# Side-chain changes in a minibinder against an HTH merR-type protein

The starting design is an 82-residue minibinder whose strands lie against an HTH merR-type domain-containing protein from a Verrucomicrobiota bacterium.

Target sequence, possibly a single domain: MSKSLSIEELAAEVQEWVQAHRVVPANGQAAEAISERNIRYYRTLGLVDPPLSGGQRGFGEKHKLQLIGIRLLQAHGLPLRRIRELLFGLDERKLRELLHRGAREFGGATPATAGLDFSRPEQWNVTPLVDGFLLVSRSGEPLPPATLRKINDLLKTSI

Starting binder: SIGFSVEVESPDGKDLFLLRVIFDEKTGEFRASALAPNGLKKEIKVVVVVDYKKDGKEKQIAAIFKIDKDANVTLLKKADLN

The binder's first three strands cover target helix residues, including H76, R82 and F106, and reach target W124. Strand 4 pairs with the target's backbone at L134 and V136, while strands 5 and 6 meet the helix around target L154.

All structures and outcomes here are computed predictions, and none comes from an assay. Each step makes one change to the reference, the best design so far, and only improvements are carried forward.

## Step 1: S10T

Problem: Gain, loss or no change in predicted binding from S10T?

Solution: No change. Serine and threonine both just graze target L134 from this loop, so the added methyl group appears to find little to do.

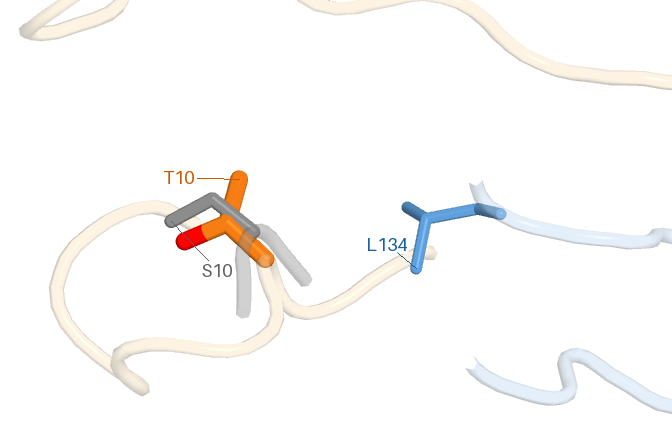
S10T beside target L134, with the old side chain gray, the new one orange and target residues blue. Here and below, any dashes link polar atoms that lie close in one sampled model; some don't hold up in repeat predictions, and the text doesn't count them.

## Step 2: V47G

Problem: Is modelled binding better after V47G, or not?

Solution: It is worse. Glycine keeps strand 4's backbone hydrogen bonds to target L134 and V136 but loses valine's contacts with target L135, I151 and L155. The strand pairing probably needs hydrophobic support.

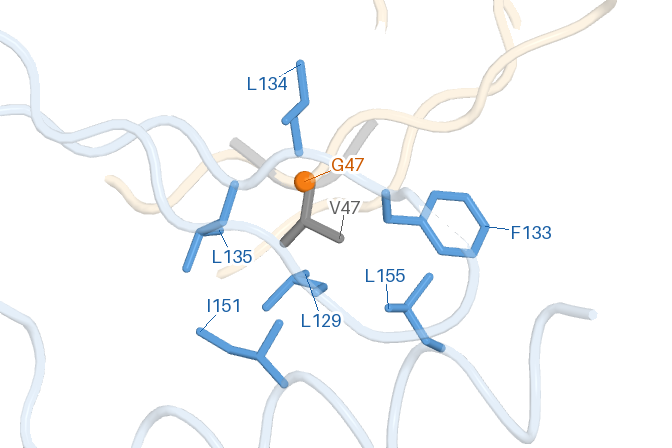
V47G among target L129, F133, L134, L135, I151 and L155.

## Step 3: S10N

Problem: Is the S10N variant predicted to bind more tightly than the reference?

Solution: No, less tightly. The loop residue loses its light touch on target L134, and binder D70 loses a backbone hydrogen bond to target R101. Since threonine is tolerated, asparagine may suit this loop's shape less well.

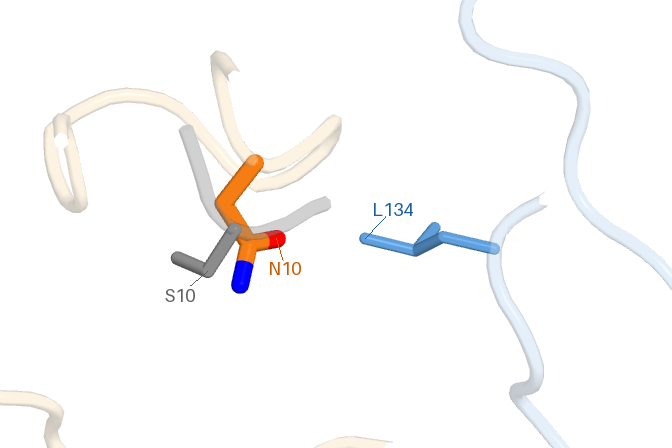
S10N beside target L134.

## Step 4: E9Y

Problem: Does E9Y bring a predicted gain, a loss or no change?

Solution: No change. Strand 1 trades a salt bridge with target R82 for a glancing tyrosine contact. New hydrogen bonds elsewhere may compensate, or the bridge may contribute little.

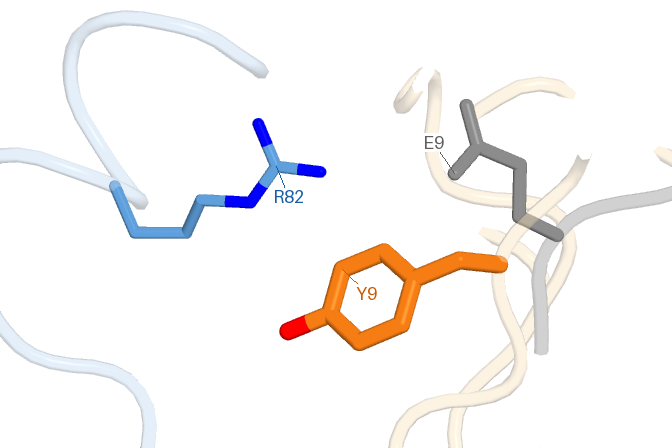
E9Y beside target R82.

## Step 5: L18V

Problem: Is computed binding better after L18V, or not?

Solution: Not better; about the same. On strand 2, the shorter valine still meets target H76 and L78 but no longer reaches target F106, suggesting that this particular contact is dispensable.

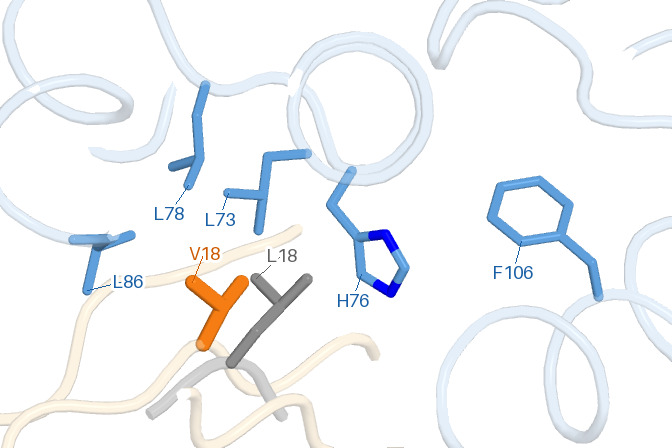
L18V among target L73, H76, L78, L86 and F106.

## Step 6: N38K

Problem: Is the N38K variant expected to bind more tightly than the reference?

Solution: Yes, more tightly, and it becomes the reference. In this loop, asparagine rests against target L90, whereas lysine hydrogen-bonds to the backbone of target E85 and F88. Its long, positive side chain plausibly suits the carbonyls exposed where a target helix ends.

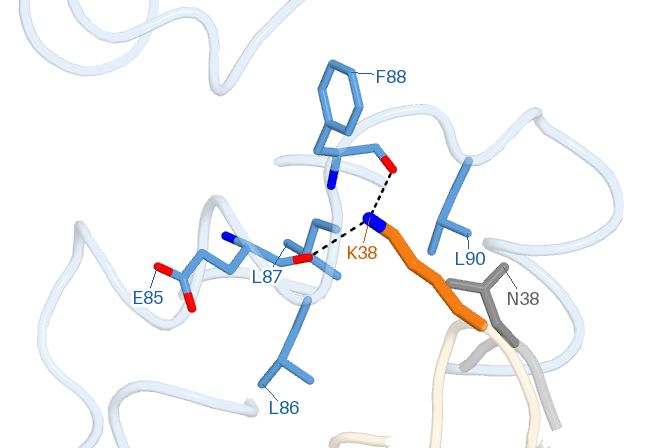
N38K with target E85, L86, L87, F88 and L90.

## Step 7: V47M

Problem: Gain, loss or no change in modelled binding from V47M?

Solution: A large loss. Methionine retains valine's backbone pairing and contact with target L135, and also reaches target I151, L154 and L155. However, binder I64 and L81 lose contact with target L155 and I151, respectively. Where glycine seems too small, methionine may crowd its neighbours.

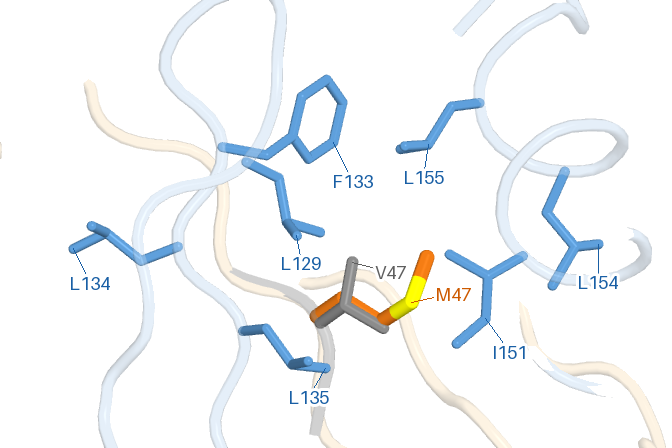
V47M with target residues including L135, I151, L154 and L155.

## Step 8: V21I

Problem: Is predicted binding better after V21I, or not?

Solution: Better, yes, and V21I joins N38K in the reference. Either strand 2 residue only brushes target F118. Elsewhere, binder F4 gains contact with target V136, binder S5 settles against target H76, and binder A34's backbone hydrogen-bonds to target R101. The benefit may be indirect, through a shift in the sheet.

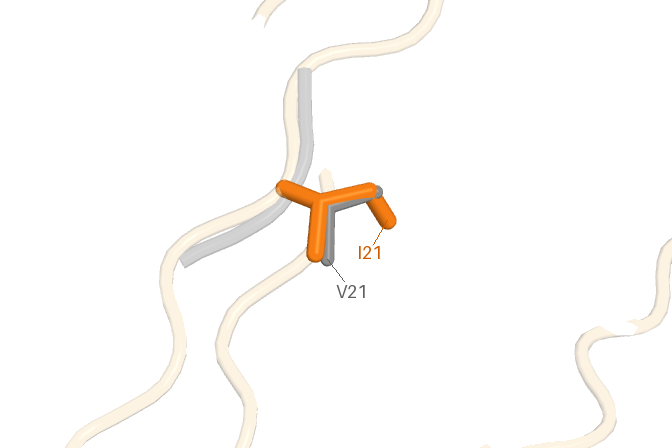
V21I, with no target residue near enough to draw.

## Step 9: R20M

Problem: Is the R20M variant predicted to hold the target more tightly than the reference does?

Solution: No, less tightly. Both strand 2 side chains lie against target F106 and F118, but methionine cannot donate arginine's hydrogen bond to the backbone of target E105. That polar tip probably matters.

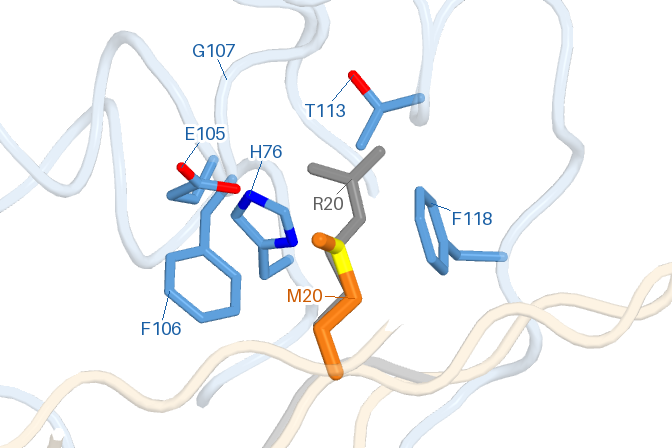
R20M with target residues including H76, E105, F106 and F118.

## Step 10: L16N

Problem: Gain, loss or no change in computed binding from L16N?

Solution: Loss. Leucine on strand 2 nestles against target R82 and L86, which asparagine only skims. A polar amide is probably a poor partner for leucine and for arginine's hydrocarbon stem.

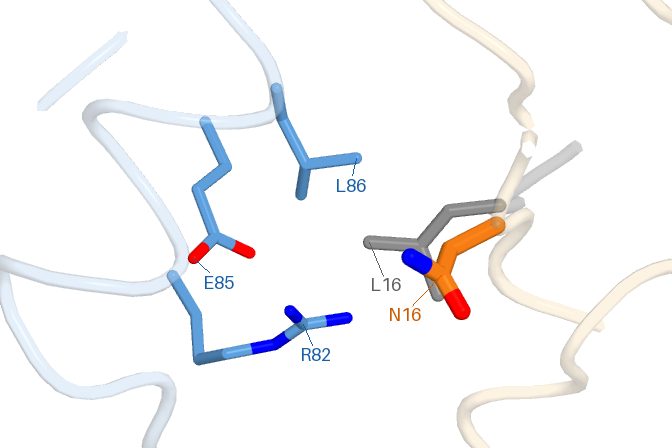
L16N beside target R82, E85 and L86.

## Step 11: F4Y

Problem: Is binding expected to be better after F4Y, or not?

Solution: It is predicted to be worse. The strand 1 ring stays against target W124 but loses target V136. The added hydroxyl may keep it from seating in this hydrophobic patch.

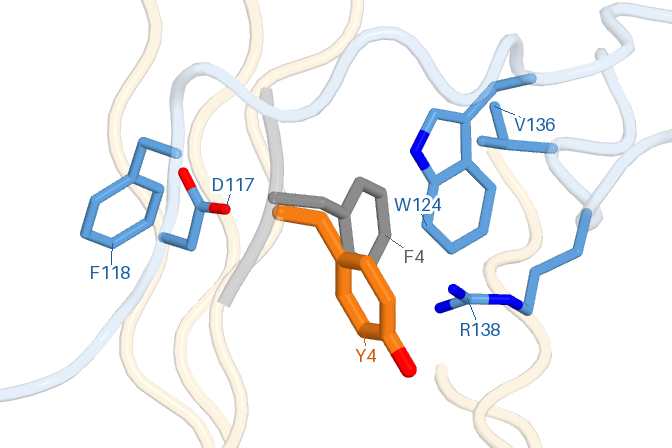
F4Y among target D117, F118, W124, V136 and R138.

## Step 12: S1W

Problem: As modelled, does the S1W variant bind more tightly than the reference?

Solution: No, far less tightly. The terminal serine touches target L116, while tryptophan meets target A112 instead. Binder I22 also loses target L116, so the bulky ring may disturb the fit against this target loop.

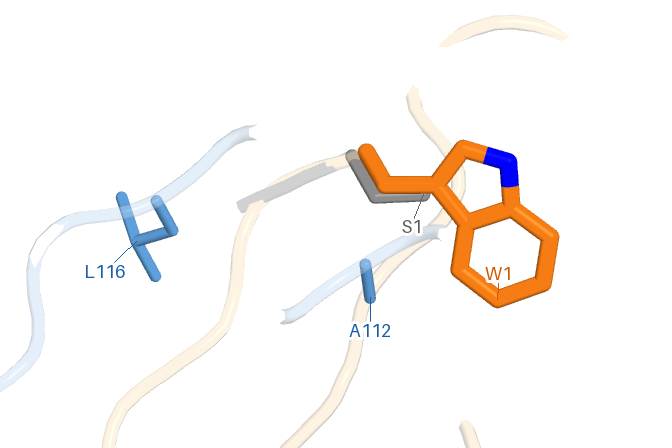
S1W beside target A112 and L116.

## Step 13: L19F

Problem: Does L19F give a predicted gain, a loss or no change?

Solution: A large loss. Leucine on strand 2 hardly reaches target F106, and phenylalanine makes no lasting target contact. Binder R20 and A34 lose their hydrogen bonds to target E105 and R101, respectively, suggesting that the ring distorts the binder's own sheet.

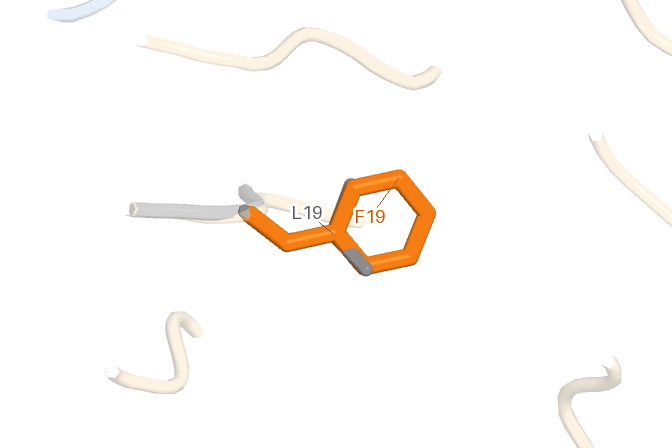
L19F, with no target residue within drawing range.

## Step 14: A34E

Problem: Is modelled binding better after A34E, or not?

Solution: It is far worse. Alanine's backbone on strand 3 hydrogen-bonds to target R101. Glutamate loses that bond and scarcely touches the arginine, despite their opposite charges. A small side chain may be what lets the backbone sit in place.

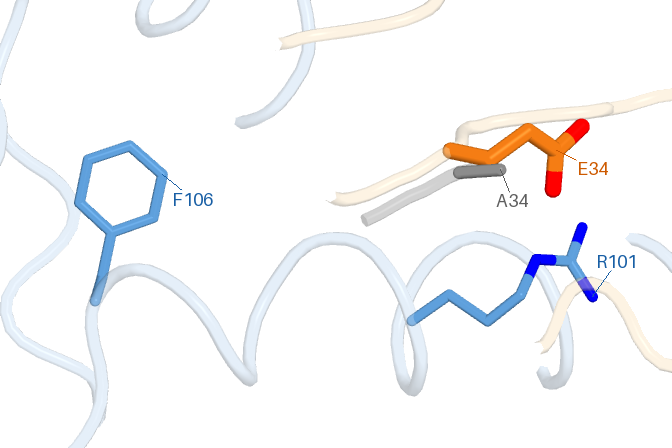
A34E beside target R101 and F106.

## Step 15: E7W

Problem: Is the E7W variant predicted to bind more tightly than the reference?

Solution: No, far less tightly. Strand 1 gives up glutamate's salt bridge with target R82, while tryptophan meets target L73, L78 and L86 and hydrogen-bonds to target H76's backbone. Binder S1, F4 and S5 all lose contacts, so accommodating the ring may displace the strand.

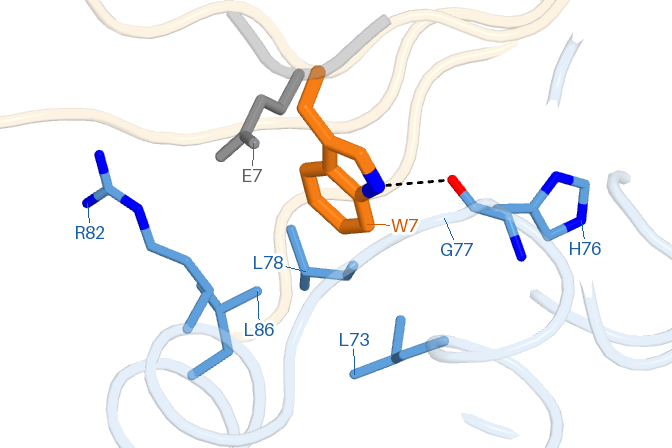
E7W among target L73, H76, G77, L78, R82 and L86.

## Step 16: A62F

Problem: Gain, loss or no change in expected binding from A62F?

Solution: A large loss. On strand 5, phenylalanine presses against target L154, which alanine only grazes, while binder S1, F4 and S5 lose contacts. The local contact does not explain the result, though the bulk may strain the fold.

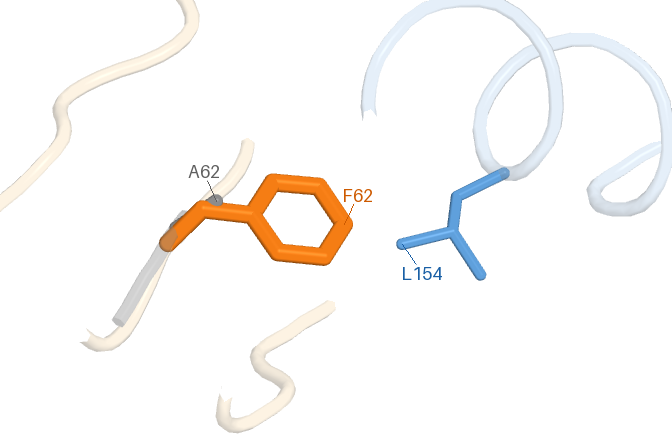
A62F beside target L154.

## Step 17: K77P

Problem: Is computed binding better after K77P, or not?

Solution: It is much worse. Proline keeps contact with target L154 and adds target S158, but loses lysine's hydrogen bond to target T157. With its constrained ring and no backbone NH, it probably also disrupts strand 6.

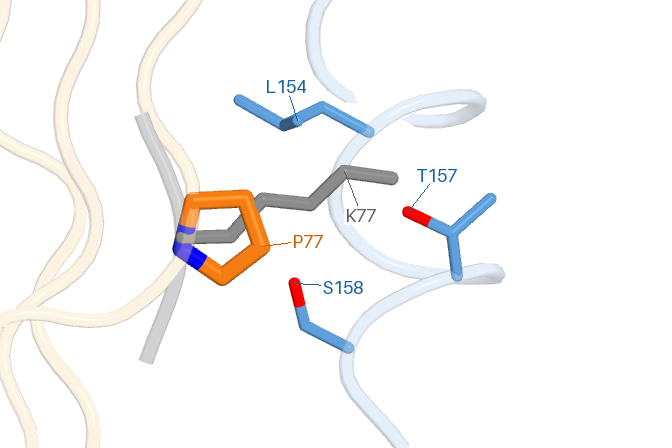
K77P beside target L154, T157 and S158.

## Step 18: E7L

Problem: Is the E7L variant expected to bind more tightly than the reference?

Solution: Yes, more tightly, and the change is kept. Leucine forfeits the salt bridge but stays against target R82 and adds target L78, while binder E9 still pairs with that arginine's charge. A medium hydrophobic side chain seems to fit where tryptophan is too large.

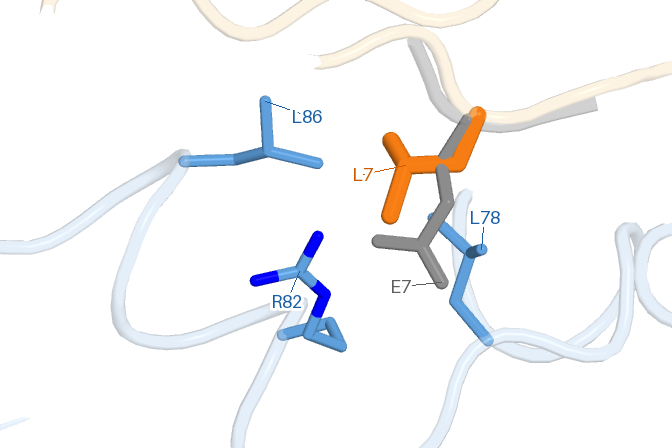
E7L beside target L78, R82 and L86.

## The design with E7L, V21I and N38K

The best design overall carries E7L, V21I and N38K. Its predicted binding is far better than the starting design's, and its interface is modelled with confidence.

Final binder: SIGFSVLVESPDGKDLFLLRIIFDEKTGEFRASALAPKGLKKEIKVVVVVDYKKDGKEKQIAAIFKIDKDANVTLLKKADLN

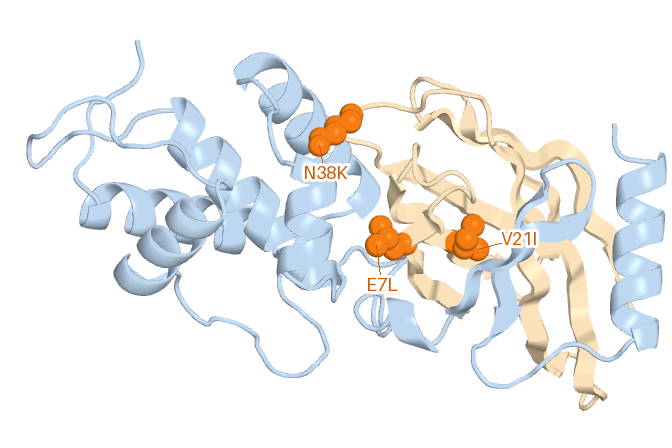
The final complex, with the target pale blue, the binder pale orange and the side chains changed by E7L, V21I and N38K as orange spheres.

## What this target wants

The predictions favor a binder that pairs strand 4 with target L134 and V136 and offers closely fitted hydrophobic side chains. On the binder, that means valine at 47, phenylalanine at 4 against target W124, and leucines at 7 and 16 against the patch around target L78 and L86. Isoleucine at 21 appears to help indirectly.

They also favor long, positive side chains that reach the target's backbone: binder R20 to target E105, and binder K38 to target E85 and F88. Binder K77, which hydrogen-bonds to target T157, is preferred over proline. E9Y, S10T and L18V are tolerated without benefit in the starting design.

The predictions disfavor the bulkier replacements tried at binder positions 1, 19, 47 and 62, along with tryptophan at 7, glycine at 47, tyrosine at 4, asparagine at 10 or 16, and glutamate at 34. Extra contacts from a large side chain seem to be worth little when they unsettle the rest of the interface.